The target is a Uma2 family endonuclease from Chloroflexota.

Target sequence: MMVFQSQIAPITVAQLQEQAAFPENADKLLELIDGEIVEKMPGSTRNSTLAFNMGFFVQTFCQKNNIPCYVSIGDGAYSVNGNVLAPDFAYKQTPMADEYPDPVSPLWAIEVISPNDKASEIRKKRLKYLEADILYWEMYPQSRSIDVYAPGQTMRTIGIDGILDGGAVLPDFKVSAKDLWGK

Starting binder sequence: QAAADADDDDDLTEEEIREMLQFFLDYWGIDPDNPDGEEERMLQIFERLLRRFLKHLRRRRRFRRRRR

Co-folded model of the target and the binder:
Amino acid sequence: MMVFQSQIAPITVAQLQEQAAFPENADKLLELIDGEIVEKMPGSTRNSTLAFNMGFFVQTFCQKNNIPCYVSIGDGAYSVNGNVLAPDFAYKQTPMADEYPDPVSPLWAIEVISPNDKASEIRKKRLKYLEADILYWEMYPQSRSIDVYAPGQTMRTIGIDGILDGGAVLPDFKVSAKDLWGK
Amino acid sequence: QAAADADDDDDLTEEEIREMLQFFLDYWGIDPDNPDGEEERMLQIFERLLRRFLKHLRRRRRFRRRRR
């Protein structure tokens, strides 16, 4: 008879920071989700290019409009209500912290969804972004569609012929889906 | 061809990087031989983001090697 009578105590951000400091973890991007450490699976080159393109569009927009703008393009991890999330793209208006994770949550986060990602894991992270009132996008390369979860609004899906915008976070930012997807 | 050969590759070739740059030069109408001050700053943004992107791709390559 198998006995699972106890739960392992949830890992804290401080304990994650200790793990991230070990040399064997120096090249890893670690998340903390519901008290469990998860190594972030890096996106494919194509999917990572989407984050790069978004970073460039947003950063050039901000430069032209003199708006404070700090982005991560797969290289940032953020404290979000006791979790640590590493989105494929993130935007915030304050400088990136010199510490891991950044203690300041982003205003805007994007996850690029692979066909191999489990729906339950996607939904779990989605809820963390939504609970923190972060403007949240899920990009689906297979269908070239983007699901937009803006705080206080019903989810909407933007197809290849649509226009993407920065919502309340960057009200005047717009880019066509065609330009963002590239081809 | 080079683009097709790189579809599953964790690294970008020099040609692919050049194509990424050319896309944005065309999008913004920048002549790289004669950019104005604002265009120069946009090119600096591209360079900084590219360096971080390439570091990310090296991390992906190491992740895949560990999972084999």

All the structures and binding outcomes that follow come from computation, and none has been measured.

## Mutant 1: I45L

We begin in the binder's second helix, where I45 lies against the target's F56, Q59, T60 and Q63. We change it to leucine.

The substitution is predicted to be beneficial, and this mutant becomes our template, the design we build on and compare against. L45 keeps F56, Q59 and T60, while the binder's W28 gains contact with target F57 and its L49 with G55. Leucine branches farther from the backbone and suits a helix better, which may help its neighbors settle.

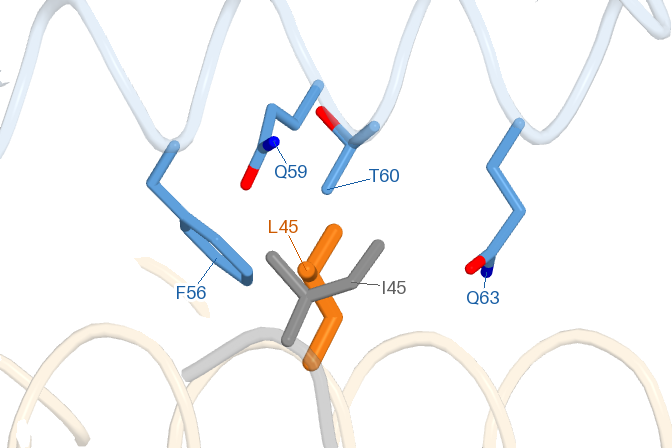
I45L beside target F56, Q59, T60 and Q63, with the old side chain in gray, the new one in orange and target residues in blue. In every panel, a dashed line is a polar contact in that particular model; only those that persist from model to model count as bonds in the text.

## Mutant 2: R52L

In the same helix, binder R52 forms a salt bridge with target D75 and a hydrogen bond to the backbone of V71. Suppose we put leucine there.

Predicted binding is reduced, so we keep the arginine. L52 finds no lasting partner, and binder L49 loses target G55 and I73. This spot seems to call for a long, positively charged hydrogen-bond donor.

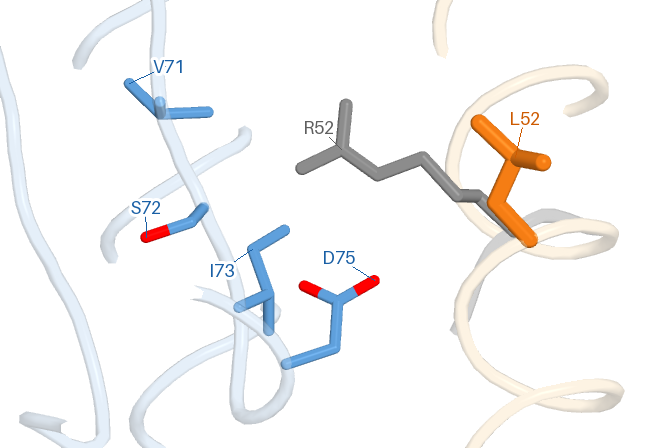
R52L with target V71, S72, I73 and D75.

## Mutant 3: D7E

D7 sits in the binder's N-terminal loop and has no steady contact with the target. Glutamate lengthens it by one carbon.

This is predicted to be neutral, and the template stays. E7 makes no stable contact either, so the same charge probably just remains in solvent.

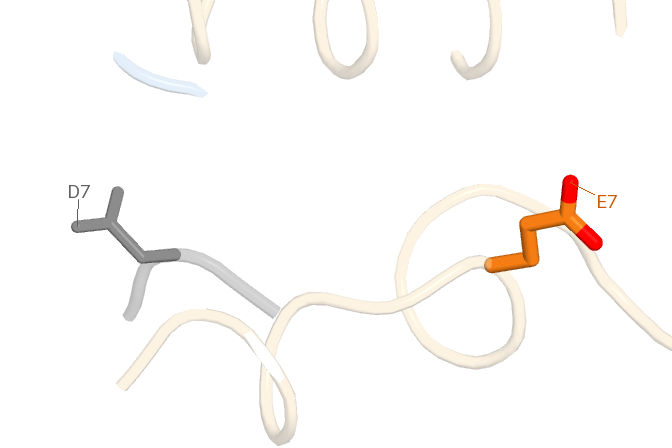
D7E, with the old binder laid onto the new pose and no target residue near enough to draw.

## Mutant 4: W28Q

Now to the first helix, where binder W28 covers target F56, F57 and T60. We replace it with glutamine.

The substitution is expected to reduce affinity sharply, and we drop it. Q28 makes a hydrogen bond to T60 but leaves both phenylalanines, and binder F24 loses target N53 and F57. The new bond is apparently poor compensation for a broad ring on a hydrophobic surface.

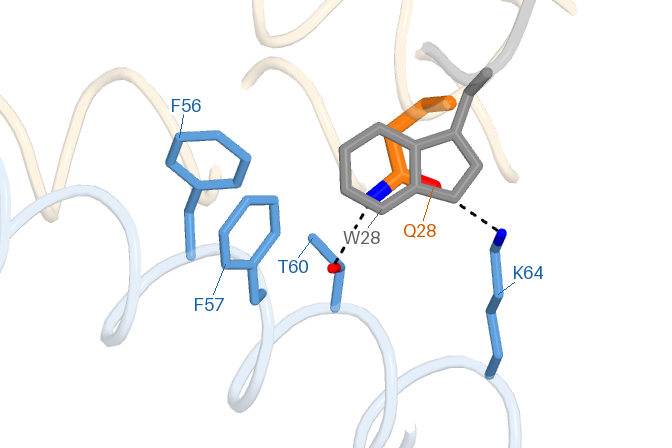
W28Q among target F56, F57, T60 and K64.

## Mutant 5: F46Y

Binder F46, in the second helix, rests against target F52 and F56. Tyrosine adds just a hydroxyl to its ring.

That addition is predicted to be strongly deleterious, so F46 stays. No reliable bound arrangement emerges, which leaves us without contacts to read. One plausible explanation is that this snug, nonpolar site offers a hydroxyl neither room nor a partner.

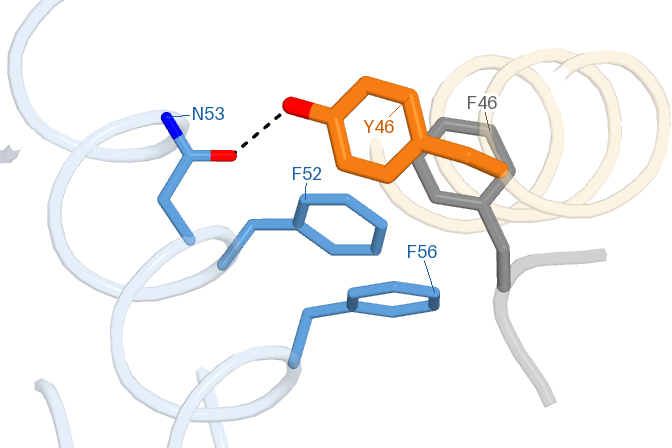
F46Y near target F52, N53 and F56.

## Mutant 6: F23L

Back in the first helix, binder F23 touches target F57 and D179. Here we try leucine.

Predicted binding is greatly reduced, and the template is retained. L23 still touches both residues and adds G182, so its own contacts explain little. Its neighbors do shift: binder Y27 leaves target D179, and W28 trades F56 and F57 for F61 and a hydrogen bond to T60. The F23 ring may hold this aromatic cluster in position.

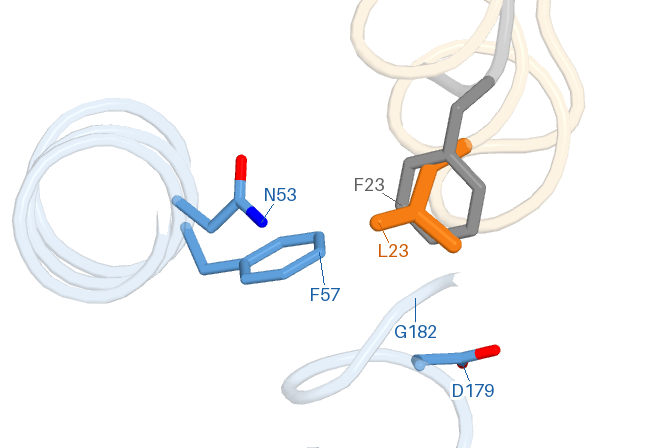
F23L with target N53, F57, D179 and G182.

## Mutant 7: A6L, L12Y, R41G

These three binder substitutions come together. In the N-terminal loop, A6 has no regular partner and L12 leans on target T45. In the second helix, R41 only grazes target Q63.

The combination is expected to reduce affinity severely, and none of it is kept. L6 stays unengaged, G41 remains marginal, and Y12 adds hydrogen bonds to T49 and the T45 backbone, while binder F53 loses T49. Glycine may destabilize the helix, or tyrosine may crowd F53, but we cannot separate the effects.

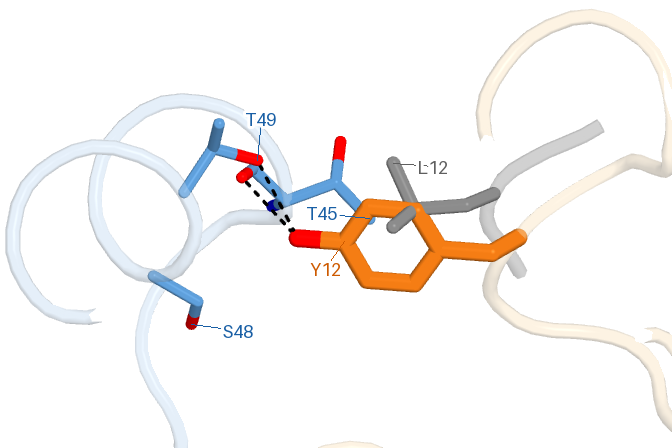
L12Y beside target T45, S48 and T49.

## Mutant 8: M42I

Binder M42, in the second helix, reaches target T60 and K64. We swap it for the shorter, branched isoleucine.

Predicted binding is improved, and the template now carries I42 along with L45. I42 keeps T60 and exchanges K64 for F56. Farther along, binder R60 gains a hydrogen bond to the backbone of target M41. A compact, less flexible side chain probably fits better against the hydrophobic patch around F56.

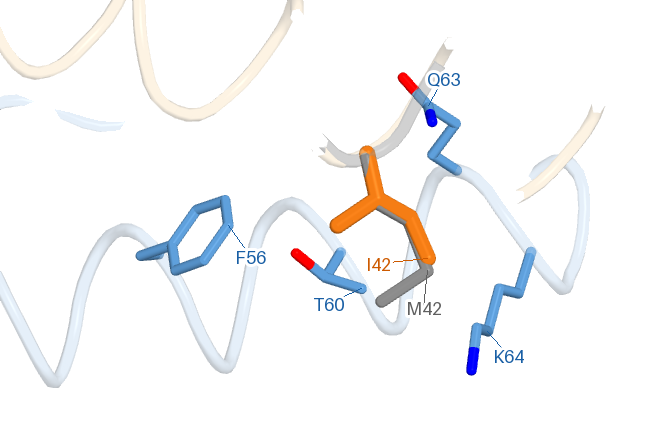
M42I with target F56, T60, Q63 and K64.

## Mutant 9: E19W

E19 lies in the binder's first helix, without any persistent target contact. What happens with tryptophan?

The substitution is predicted to be deleterious, and we leave it behind. W19 finds no partner either, while binder W28 slips from target F56 and F57 toward K64. An exposed ring may disturb how the helix sits, though the contacts do not show how.

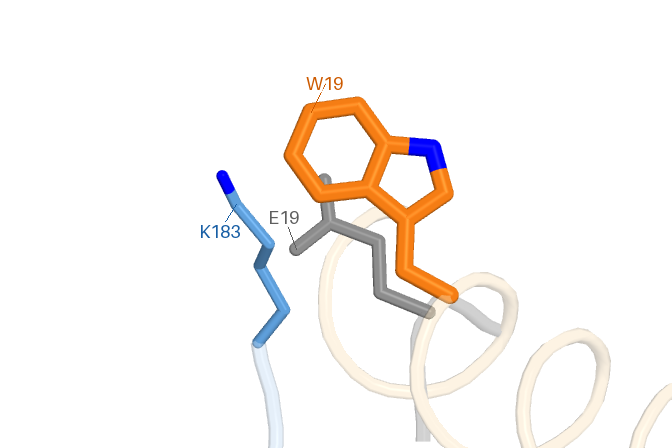
E19W with target K183.

## Mutant 10: R41H, L49A, R62L

All three positions are in the binder's second helix. R41 brushes target Q63, L49 nestles among F52, G55, F56 and I73, and R62 forms a salt bridge with D27.

Predicted binding is drastically reduced, with no trustworthy placement of the binder, so the template stands. Alanine could leave a cavity in the hydrophobic center, and leucine cannot pair with D27. Both are reasonable suspects, but no substitution is isolated here.

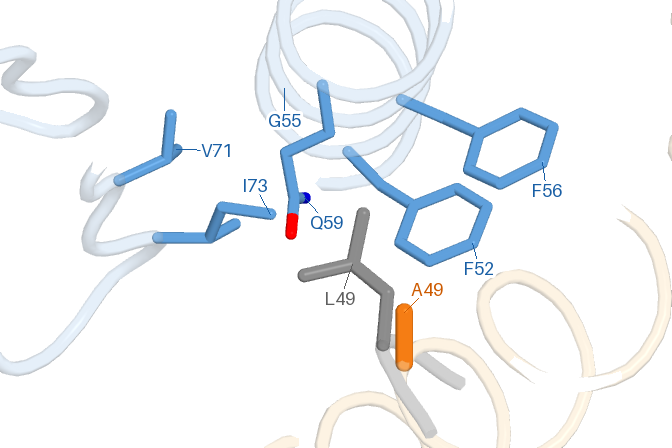
L49A with target F52, G55, F56, Q59, V71 and I73.

## Mutant 11: F24M, F53I, R60Y

In the binder's first helix, F24 contacts target N53, F56 and F57. In the second, F53 meets S48, T49, F52 and I73, while R60 touches L29 and P42 and donates hydrogen bonds to the backbone of K40 and M41.

This set is predicted to be highly deleterious and is discarded. M24 keeps only F56, I53 loses T49, and Y60 lies along P42, G43 and S44 without the backbone bonds. Lost aromatic coverage and lost hydrogen bonds could each contribute.

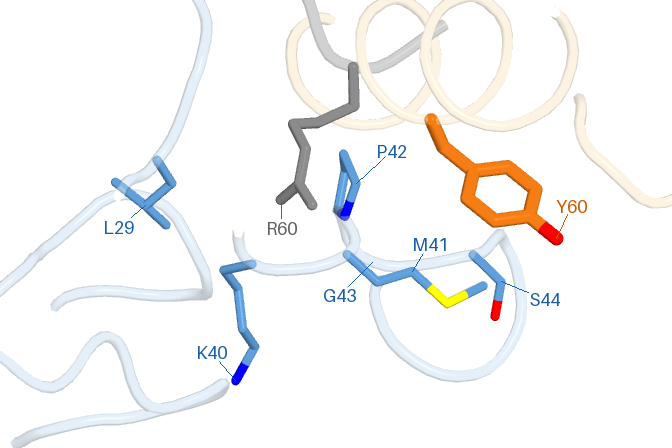
R60Y with target L29, K40, M41, P42, G43 and S44.

## Mutant 12: F46R

We return to binder F46 and its contacts with target F52 and F56, this time substituting arginine.

A large loss of affinity is expected, and phenylalanine again stays. R46 touches only F56, and the binder's W28 and L45 both lose that residue. Taken with the tyrosine mutant, this suggests a site that tolerates polar groups poorly, charged or not.

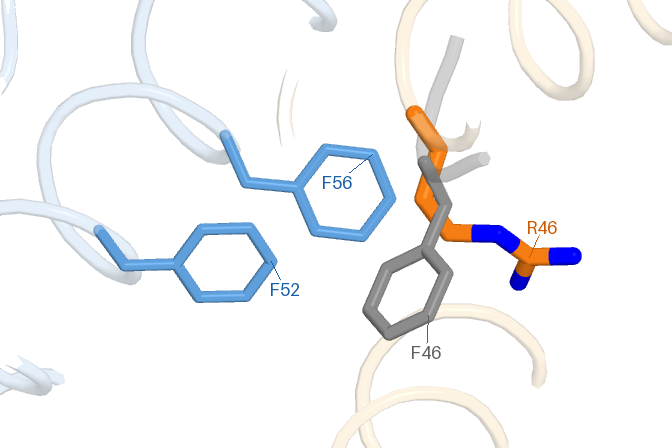
F46R against target F52 and F56.

## Mutant 13: A4D

A4, in the binder's N-terminal loop, has no consistent contact with the target. Aspartate adds a negative charge.

Predicted binding is essentially unchanged, so we keep the template. D4 is just as unattached, and presumably too far from the interface to matter.

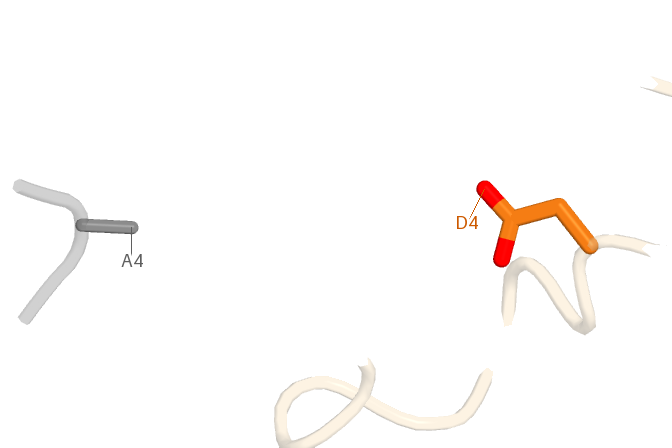
A4D, with the old binder overlaid on the new pose and no target residue in drawing range.

## Mutant 14: L49M

Binder L49, in the second helix, sits among target F52, G55, F56 and I73. We now try methionine.

The outcome is predicted to be neutral, and leucine is retained. M49 preserves those contacts and extends to Q59, while binder I42 loses target F56. The site seems to accept either hydrophobic side chain at about this size.

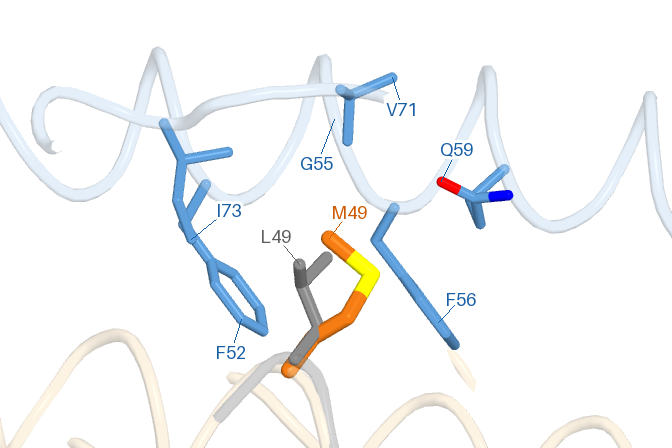
L49M among target F52, G55, F56, Q59, V71 and I73.

## Mutant 15: D5Y

In the template, D5 of the binder's N-terminal loop forms a salt bridge with target R46. We change it to tyrosine.

No appreciable change in affinity is expected, and the template holds. Y5 has no stable target contact. An exposed salt bridge from a probably mobile tail seems to be worth little.

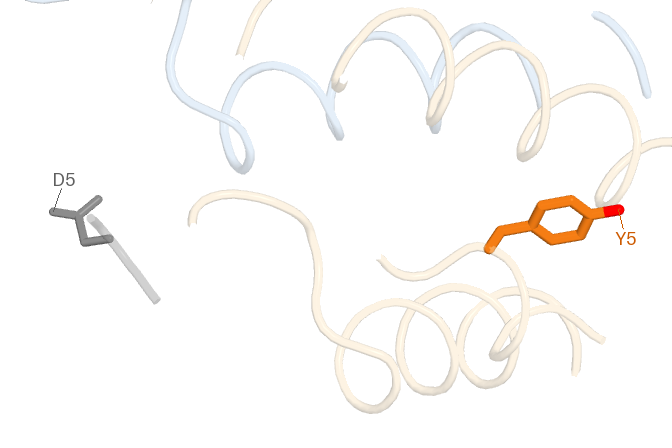
D5Y, with the old binder superimposed on the new pose and no target residue close enough to show.

## Mutant 16: M20E

Binder M20, in the first helix, lies against target T49 and F52. Glutamate puts a charge in its place.

Predicted binding is much reduced, so methionine stays. E20 makes a hydrogen bond to target N53 but gives up T49 and F52, and binder W28 comes off F56 and F57. The likely costs are lost hydrophobic contact and a carboxylate partly stripped of water.

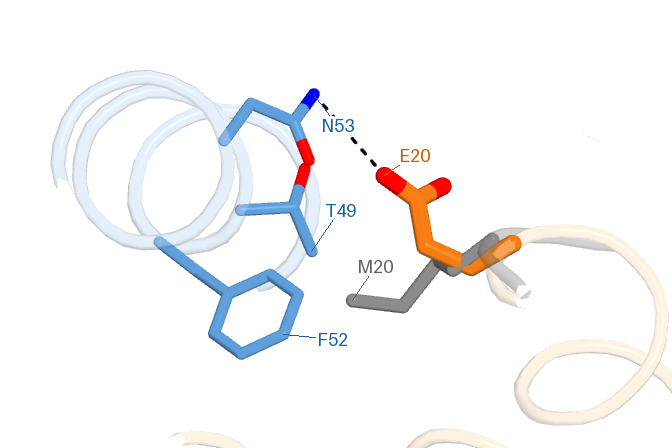
M20E with target T49, F52 and N53.

## Mutant 17: F53L, R60Q, F63R

These substitutions run along the binder's second helix. F53 contacts target S48, T49, F52 and I73. R60 touches L29 and P42 and bonds to the K40 and M41 backbone, and F63 lies against D27, K28 and E39.

Together they are expected to enhance affinity, and all three enter the template. L53 keeps S48 and F52, and Q60 makes hydrogen bonds to S48 and the G43 backbone. R63 forms a salt bridge with E39 and takes over the bond to the K40 backbone, while binder R59 gains bonds to the backbone of target D27 and K28. Polar side chains plausibly suit these acidic residues and exposed backbone groups, although no single substitution can take the credit.

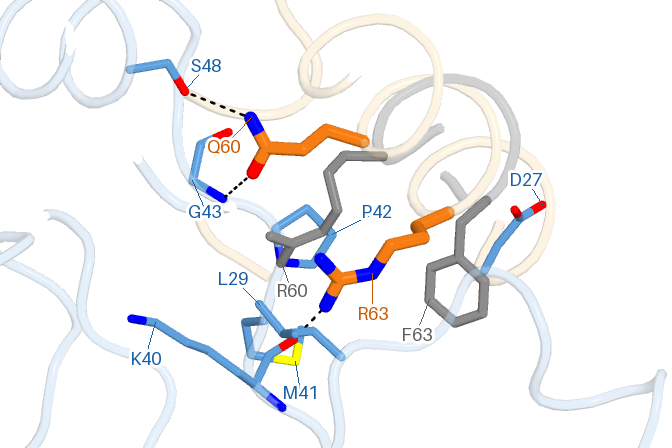
F63R and R60Q with target D27, L29, K40, M41, P42, G43 and S48.

## Mutant 18: M20G, L53F, R67K

In the binder's first helix, M20 touches target T49 and F52. In the second, L53 meets S48 and F52, and R67 pairs with E39 while resting on M41.

This mutant is predicted to be strongly deleterious, and the template is kept. G20 loses its target contacts, F53 regains T49 and I73, and K67 preserves the arginine's partners. Glycine is the likeliest cause, since it removes a hydrophobic side chain and favors helices poorly, but the three substitutions are not separated.

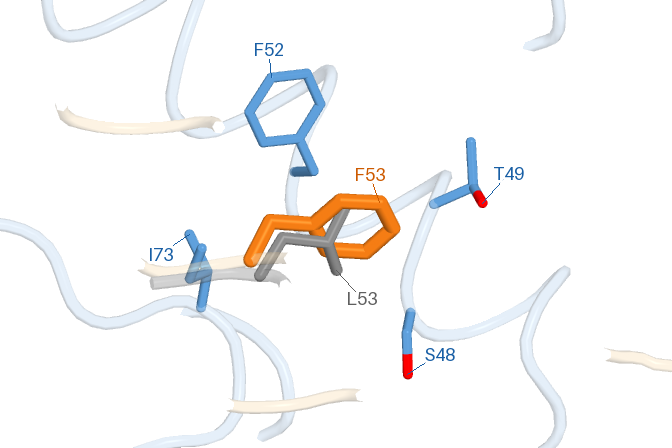
L53F with target S48, T49, F52 and I73.

## What this target wants

The best design overall is mutant 17, which carries M42I, I45L, F53L, R60Q and F63R. Its predicted binding is greatly improved over the start, and its interface is modelled with confidence.

Final binder sequence: QAAADADDDDDLTEEEIREMLQFFLDYWGIDPDNPDGEEERILQLFERLLRRLLKHLRRQRRRRRRRR

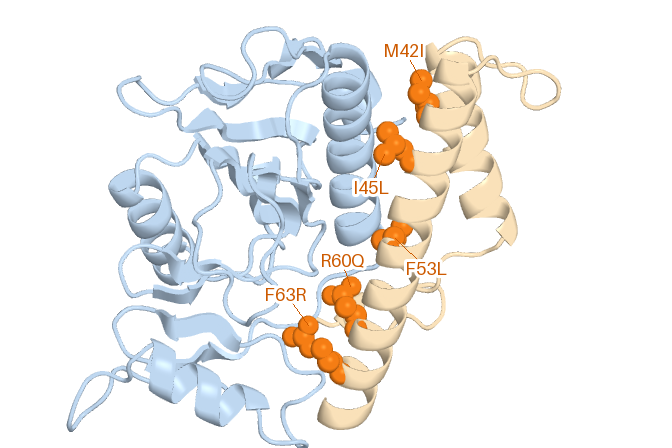
The whole final complex, with the target in pale blue, the binder in pale orange and side chains that differ from the start as orange spheres.

The predictions favor, above all, hydrophobic coverage of the target helix bearing F52, F56 and F57. On the binder, that means phenylalanine at 23 and 46, tryptophan at 28, methionine at 20, isoleucine at 42, leucine at 45, and leucine or methionine at 49. Binder F24, Y27 and L53 complete this surface, though none is tested alone.

Beside that patch, the predictions favor positive charges and hydrogen-bond donors. Binder R52 pairs with target D75, and R59, Q60, R62, R63, R66 and R67 engage the region around target D27 and E39 through G43. Of these, only R52 is tested by itself. Binder positions 4, 5 and 7 appear to offer little either way.

What the predictions disfavor is polarity at binder positions 20, 28 and 46, even when it buys a hydrogen bond, along with leucine at 23 or 52 and an exposed tryptophan at 19. Glycine in the helices is also suspect, though it appears only alongside other substitutions.